Scientist: What is the target, and where is the binder meant to sit?

Colleague: It is a Fis family transcriptional regulator from Burkholderia cepacia, possibly just one domain of it. The site is a largely helical surface with a neighbouring loop, and the binder is a nanobody.

Scientist: These are the sequences, each numbered sequentially, with no antibody numbering scheme.

Target: YHTALAALRAGEGTERGVCVLLQMVILTGFIGDLRSDPINLPLLQQMDADLVAAFDRGRKTGAWFFDESVADLCAALLTHHDQQLKTAPLVLLQEAINQLERFKRGEYDGHA

Starting nanobody: EVQLVESGGGLVQAGGSLRLSCVASGITLSSFLLAWYRQPPGNERDWVATIIFLLTQYADSVKGRFTVSRDNAKNTLYLQMNSLEPEDTATYYCWDNKHKIWGQGTLVTVSS

In silico complex, binder last:
Amino acid sequence: YHTALAALRAGEGTERGVCVLLQMVILTGFIGDLRSDPINLPLLQQMDADLVAAFDRGRKTGAWFFDESVADLCAALLTHHDQQLKTAPLVLLQEAINQLERFKRGEYDGHA
Amino acid sequence: EVQLVESGGGLVQAGGSLRLSCVASGITLSSFLLAWYRQPPGNERDWVATIIFLLTQYADSVKGRFTVSRDNAKNTLYLQMNSLEPEDTATYYCWDNKHKIWGQGTLVTVSS
Repeated sequence: YHTALAALRAGEGTERGVCVLLQMVILTGFIGDLRSDPINLPLLQQMDADLVAAFDRGRKTGAWFFDESVADLCAALLTHHDQQLKTAPLVLLQEAINQLERFKRGEYDGHA
Repeated sequence: EVQLVESGGGLVQAGGSLRLSCVASGITLSSFLLAWYRQPPGNERDWVATIIFLLTQYADSVKGRFTVSRDNAKNTLYLQMNSLEPEDTATYYCWDNKHKIWGQGTLVTVSS
């Protein structure tokens, strides 16, 4: 994740780098839900909006970068995500990854 | 006391449009993942759409016709349904993935 942020901050980002950071935001949210962490959902929501905007601009223009404020928010969320990975039980991380993969496939099982 | 209340259902002609609402009480709809399901008469409950902030996924049968959205300030989840067809006739339910709760449902009937 940190390599993708560094590239986007330097104006050398890629579509893949934006997609990887978007998965980080989603995973951070799933881990937070499973742990009942006091996650700041407005910050996650803002990062999601910024990543979607960067993706749309990149697809339209070929320019893959972050403004300074966007990069600063991403760095803060990466720090939080790193702490989640260090402290969360492995079984909880595996469930969060499973939910991310279901969302990526357009599957949302087991609710009926 | 925690519940989700759907509204906006009714009778509509084929080709018409409706907007469904889901309002939470006793909880905030600041949950990370929210979804819509539907249950056609005499059939199983089917997944319709999922939203994580600005990220959405749709069942193939509704792609391009339905739009899911959320308004966190109003504590409300929406489903905009356009180009309705008789096979869209069902009771529509909202789902909060964090709290694992269903709404009571709102009936949508699409006549030919």

Is any of this measured?

Colleague: None of these binders has been made or assayed; the structures and outcomes are all computed.

Scientist: Each round mutates the parent, the best design so far. What happens with F32I/F53L/Q57E?

Colleague: In CDR1, Phe32 rests on the target's Ile26, Gly29 and Phe30. In CDR2, Phe53 touches target Leu41, Leu44, Gln45 and Asp48, while Gln57 contacts target Phe103 and Gly106, hydrogen-bonding to the former's backbone. The modelled interface improves greatly, and this becomes the parent.

Ile32 keeps the old contacts and adds a backbone hydrogen bond to target Asp33, which also bonds to binder Ser31. Leu53 touches just target Leu44 and Asp48, and Glu57 moves to target Tyr108. Smaller side chains may let the loops settle better, but the three mutations share the credit.

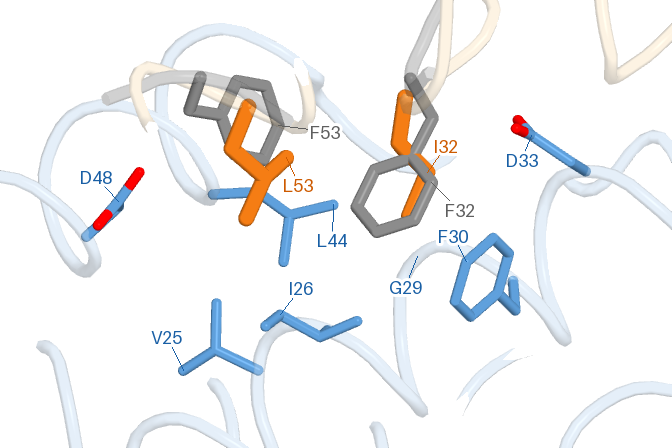
F32I/F53L near target Ile26, Phe30, Asp33, Leu44 and Asp48, with old side chains gray, new ones orange and target residues blue. Only one of the repeated predictions is pictured each time, with dashes for its possible hydrogen bonds; the text follows the consensus of the predictions, so the two can differ.

Scientist: What about T50V, where the CDR2 threonine lies against target Tyr108?

Colleague: It is predicted to be harmless but no better, so the parent stays. Valine, similar in shape, touches the same ring, suggesting that the threonine hydroxyl matters little.

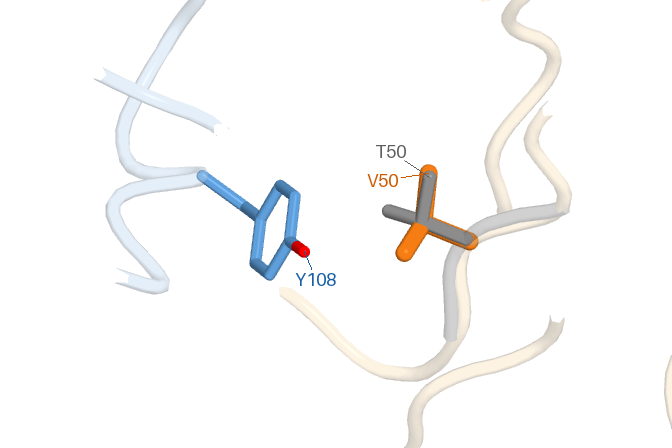
T50V beside target Tyr108.

Scientist: In CDR3, Lys98 leans on target Asp33. How does K98T fare?

Colleague: Predicted affinity decreases sharply, and the variant has no reliable placement on the target. Threonine is short and neutral, so it plausibly loses both the reach and the attraction to that carboxylate.

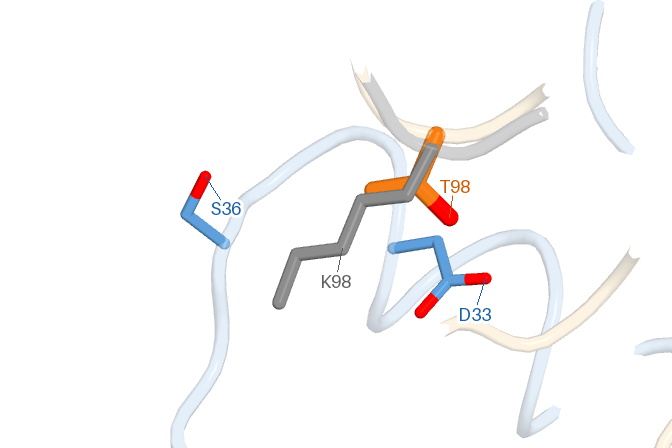
K98T laid onto the parent's pose, near target Asp33 and Ser36.

Scientist: L53F/E57Q/K100R restores two starting residues and alters CDR3. What follows?

Colleague: In the parent, Leu53 touches target Leu44 and Asp48, Glu57 touches target Tyr108, and Lys100 grazes target Gln99 and His111. The variant comes out far behind in the prediction. Phe53 spreads over more of the target and Gln57 regains its bond to target Phe103, while Arg100 stays peripheral and binder Ser31 loses its bond to target Asp33. Broader contact need not mean better fit, though no single mutation can be blamed.

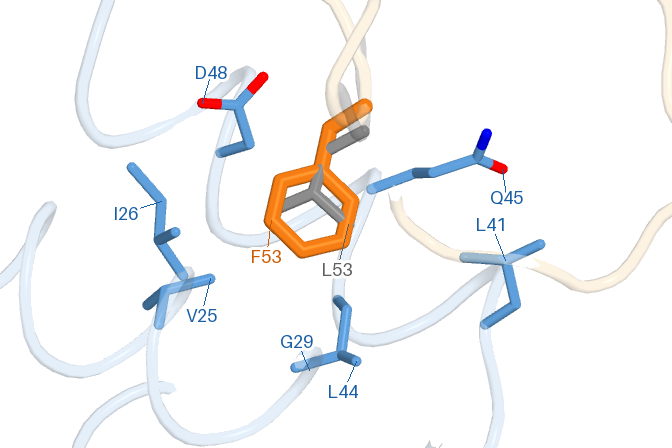
L53F among target Val25, Ile26, Leu41, Leu44, Gln45 and Asp48.

Scientist: Binder Ile52 sits against target Ile26, Phe30 and Phe103. What does I52L do?

Colleague: It is predicted to be helpful and is carried forward. Leucine meets the same hydrophobic trio, perhaps with a more comfortable shape. Elsewhere, framework Tyr37 gains a hydrogen bond to the backbone of target Gly110, and binder Glu57 reaches target Phe103, although binder Ser31 loses its hydrogen bond.

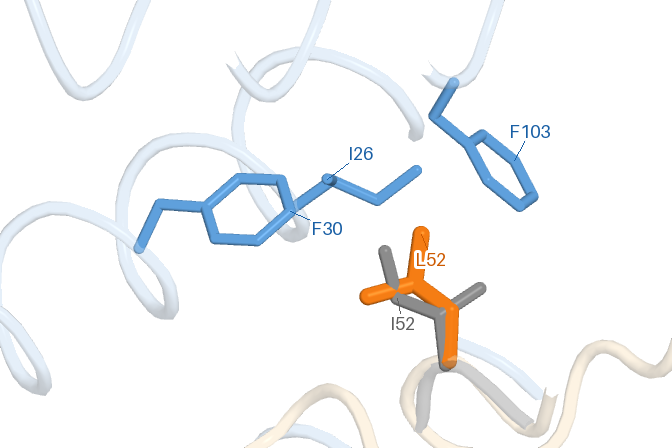
I52L against target Ile26, Phe30 and Phe103.

Scientist: And L52E/L53N, changing that leucine and its neighbour on target Leu44 and Asp48?

Colleague: The modelled interface deteriorates severely, leaving no trustworthy pose. Burying a charge and a polar amide against mostly hydrophobic surface is probably costly, though their effects aren't separated.

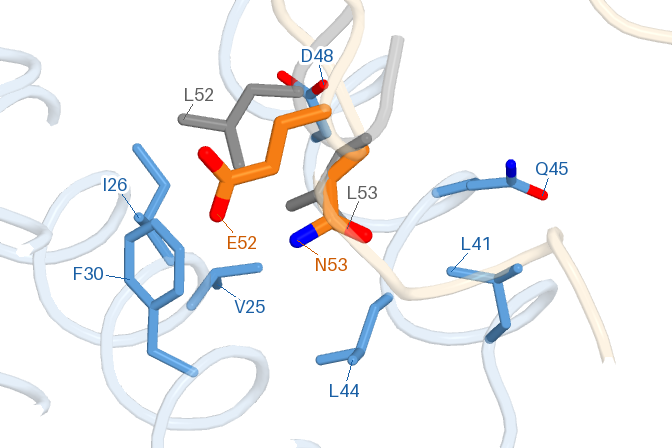
L52E/L53N laid onto the parent's pose, near target Ile26, Phe30, Leu44 and Asp48.

Scientist: What about S30P/L55A/K98R, with a mutation in each CDR?

Colleague: Ser30 skims target Asp33 and Leu41, and Lys98 touches that same aspartate. Leu55 contacts target Leu22, Phe103 and Asp48, with a backbone hydrogen bond to the last. The combination is predicted to be very harmful, and its placement is uncertain. Proline could constrain CDR1, alanine removes hydrophobic bulk, and arginine reshapes the positive charge; any of these might be responsible.

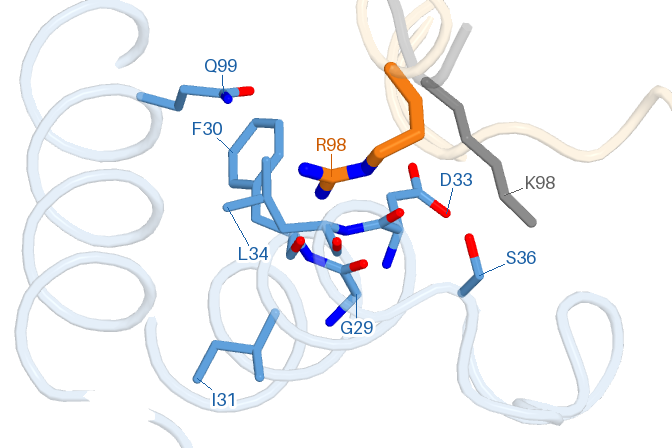
K98R laid onto the parent's pose, near target Phe30, Asp33, Leu34 and Gln99.

Scientist: Binder Ile32 now touches target Gly29, Phe30 and Asp33, bonding to the aspartate through its backbone. What if I32F brings back the ring?

Colleague: Predicted affinity decreases steeply, and no dependable pose emerges. This isolates position 32: in this parent, isoleucine is strongly preferred. A ring may be too bulky for a close approach to the helix at target Gly29, even though the starting design accommodates one.

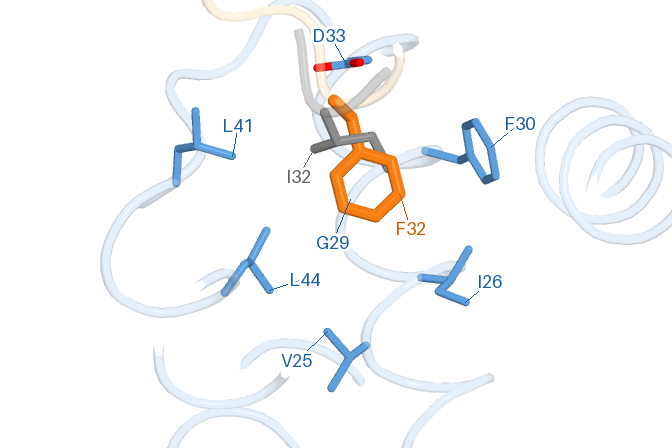
I32F near target Ile26, Gly29, Phe30 and Asp33.

Scientist: S30D/L52V changes the serine at the fringe of target Asp33 and Leu41, and the leucine on target Ile26, Phe30 and Phe103. How does it compare?

Colleague: It comes out ahead in the prediction and becomes the parent. Both new residues keep their predecessors' contacts. Binder Leu53 gains target Val25, Leu55 gains target Ile26, and Trp95 gains target Ala112, while binder Tyr37 loses its hydrogen bond. The smaller valine may let its neighbours draw closer, but the aspartate could contribute too.

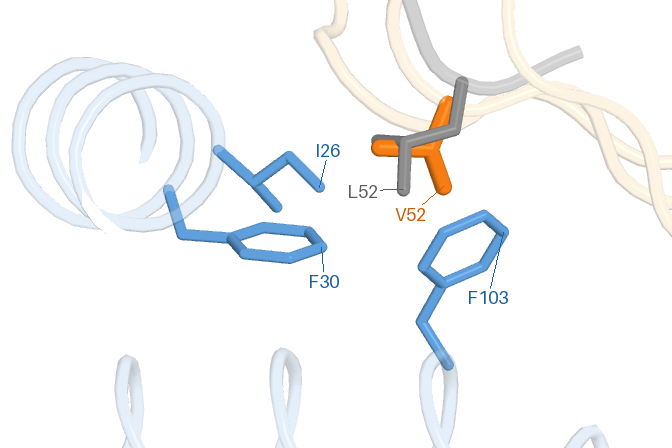
L52V against target Ile26, Phe30 and Phe103.

Scientist: What does the round with D30E/L54V/K100L show?

Colleague: Asp30 brushes target Asp33 and Leu41, and Lys100 brushes target Gln99. Leu54 touches target Gln45, and its backbone bonds to target Asp48. The modelled interface deteriorates markedly. Glu30 stays marginal, Val54 keeps those interactions and adds packing on target Asp48 and Ala49, and Leu100 makes no lasting contact. Binder Leu55 loses target Ile26, but the contacts don't explain so large a drop.

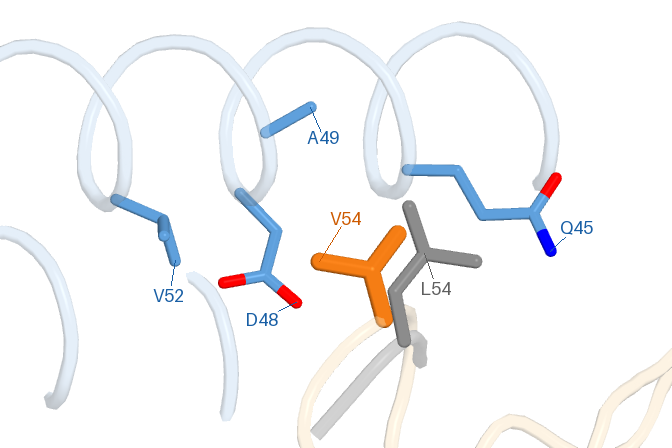
L54V near target Gln45, Asp48, Ala49 and Val52.

Scientist: And L53M/L55K/N97T?

Colleague: Leu53 lies on target Val25, Ile26, Leu44 and Asp48, and Leu55 on target Leu22, Ile26, Asp48 and Phe103. Asn97, in CDR3, hydrogen-bonds to target Gln99. This variant comes out far behind in the prediction and cannot be placed with confidence. Lysine puts a charge among hydrophobic groups, and threonine may not reach the glutamine. The flexible methionine can't be cleared either.

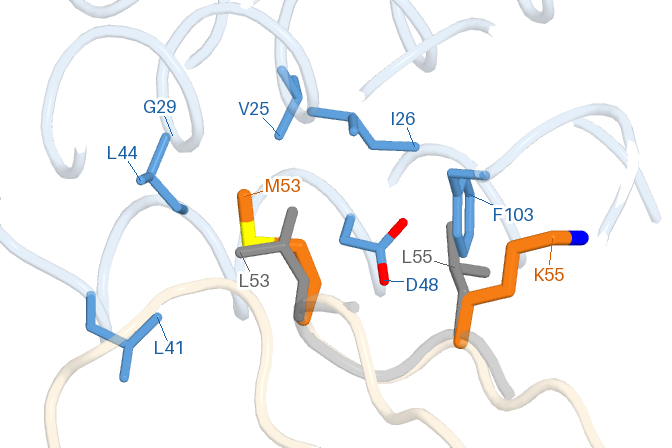
L53M/L55K near target Val25, Ile26, Leu44, Asp48 and Phe103.

Scientist: Binder Thr50 touches target Tyr108, and Glu57 touches target Phe103. What comes of T50L/E57H?

Colleague: Predicted affinity decreases. Leu50 adds target Phe103, which His57 also touches, while target Ile26 gains binder Ile32 and loses binder Leu55. Crowding around the phenylalanine or loss of the negative charge could be the cause.

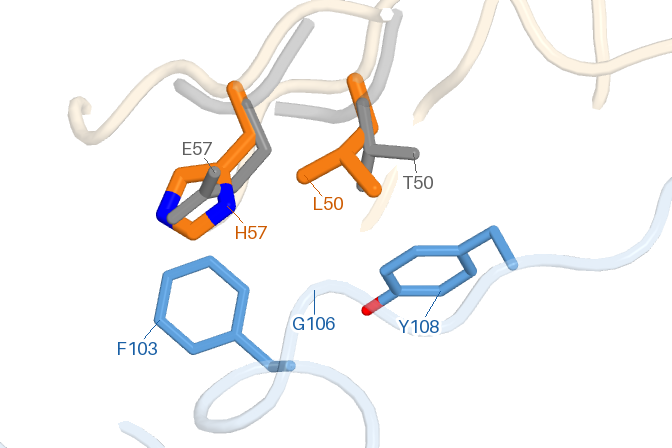
T50L/E57H beside target Phe103, Gly106 and Tyr108.

Scientist: At the base of CDR3, Trp95 meets target Ala112. What about W95L?

Colleague: That is predicted to be harmful. Leucine has no steady contact with the target, so the large indole is probably needed to reach the end of that chain.

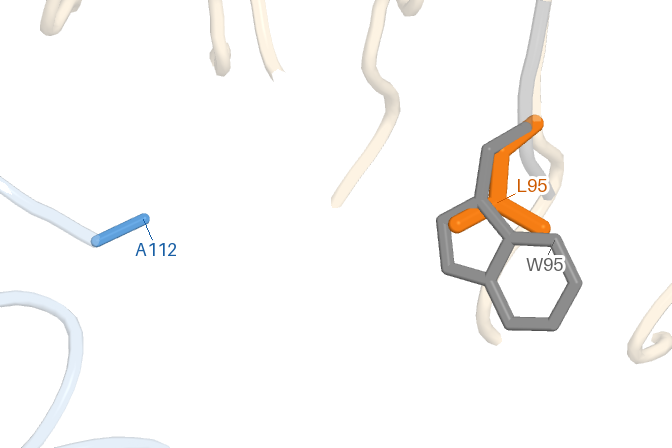
W95L near target Ala112.

Scientist: E57Y/K98H replaces the glutamate on target Phe103 and the lysine on target Asp33. How do rings do there?

Colleague: The modelled interface deteriorates greatly. Tyr57 touches target Phe103 and Tyr108, and His98 bonds to the backbone of target Asp33. However, binder Val52 loses target Phe30, and Leu53 loses target Val25 and Ile26. The new contacts may come at the expense of central packing, and two charges are probably lost as well.

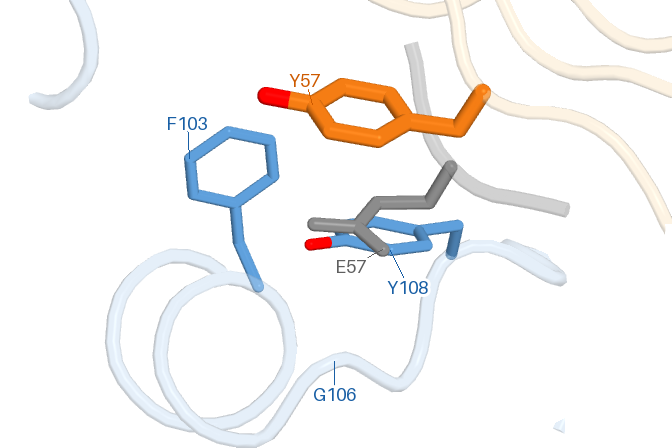
E57Y beside target Phe103, Gly106 and Tyr108.

Scientist: Binder Leu54 rests on target Gln45, with its backbone bonded to target Asp48. What does L54Y give?

Colleague: Predicted affinity increases, making this the parent. Tyrosine keeps both interactions. Binder Leu53 trades target Val25 and Ile26 for Gln45, and binder Glu57 gains target Gly106. A flat ring may cover the glutamine better while tolerating partial exposure to water.

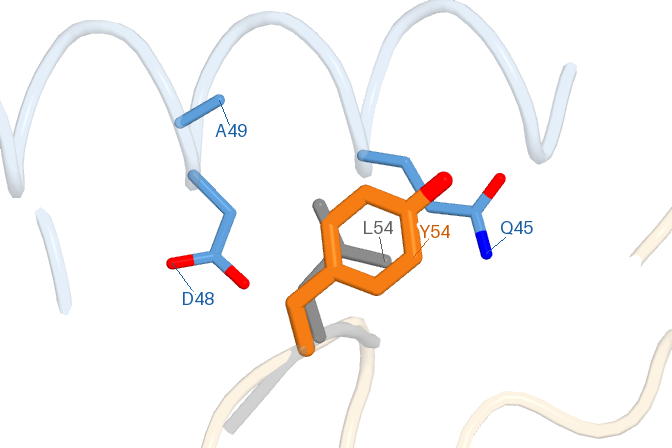
L54Y near target Gln45, Asp48 and Ala49.

Scientist: And Y54R, exchanging that tyrosine on target Gln45 for a positive charge near target Asp48?

Colleague: It comes out behind in the prediction. Arginine keeps the backbone bond and lies against target Asp48 and Ala49, but leaves Gln45. The nearby opposite charge apparently doesn't make up for the ring's packing.

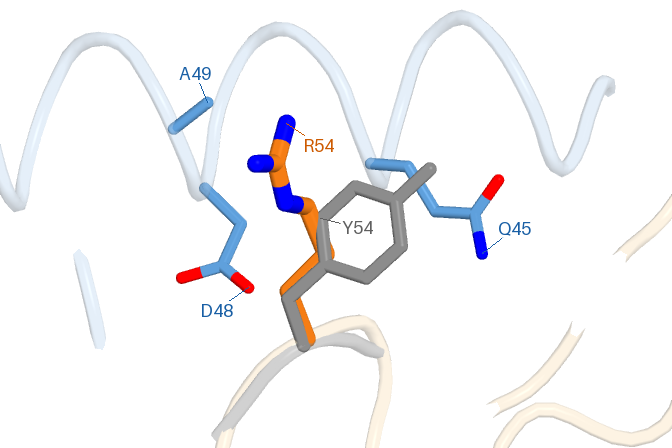
Y54R near target Gln45, Asp48 and Ala49.

Scientist: Binder Glu57 now contacts target Phe103 and Gly106. What is the effect of E57S?

Colleague: It is predicted to be strongly harmful. Serine only grazes those two residues. Framework Tyr37 also loses target Gly110 and Ala112, and framework Trp47 loses target Gly106. Glutamate may help seat the target's loop against the framework. Length alone may not suffice, since glutamine, histidine and tyrosine also appear in losing variants, albeit with other mutations.

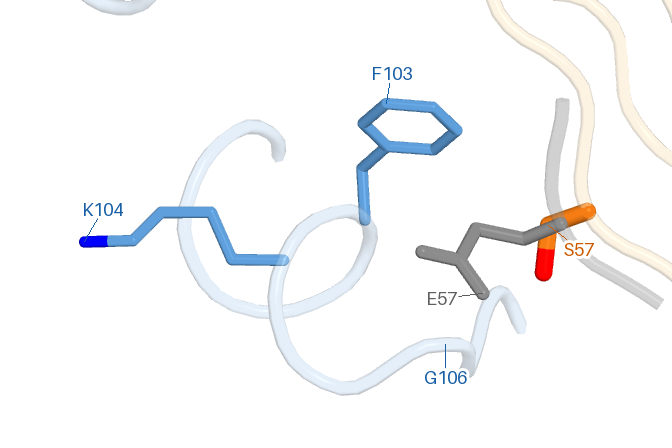
E57S beside target Phe103, Lys104 and Gly106.

Scientist: Which design is best overall?

Colleague: The one from the L54Y round, carrying S30D/F32I/I52V/F53L/L54Y/Q57E. It comes out far ahead of the start in the prediction, with a confidently modelled interface.

Its sequence is: EVQLVESGGGLVQAGGSLRLSCVASGITLDSILLAWYRQPPGNERDWVATIVLYLTEYADSVKGRFTVSRDNAKNTLYLQMNSLEPEDTATYYCWDNKHKIWGQGTLVTVSS

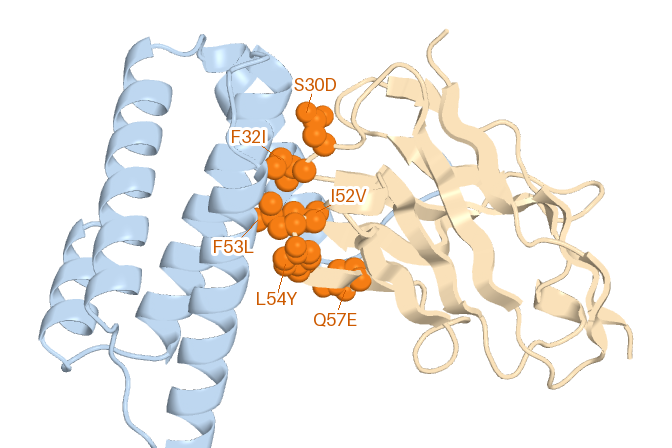
The whole final complex, with the target pale blue, the binder pale orange and side chains that differ from the start as orange spheres.

Scientist: So what does this target want from a binder?

Colleague: The predictions favor aliphatic side chains on its hydrophobic helices: binder Ile32 at target Gly29 and Phe30, valine or leucine at binder 52 against target Ile26, Phe30 and Phe103, and leucines at binder 53 and 55. Rings are favored toward the edges, with Tyr54 on target Gln45 and Trp95 on target Ala112. Among polar residues, they favor Lys98 at target Asp33 and Glu57 by target Phe103 and Gly106. Binder Asp30 and Asn97, like the two leucines, are supported only by combined mutations, and binder 50 accepts threonine or valine.

They disfavor phenylalanine at binder 32, arginine at 54, and the smaller replacements tried at 57, 95 and 98. Charged or polar residues at 52, 53 and 55 also look unfavorable. Extra contacts alone are a poor guide, since several variants gain them while predicted affinity decreases.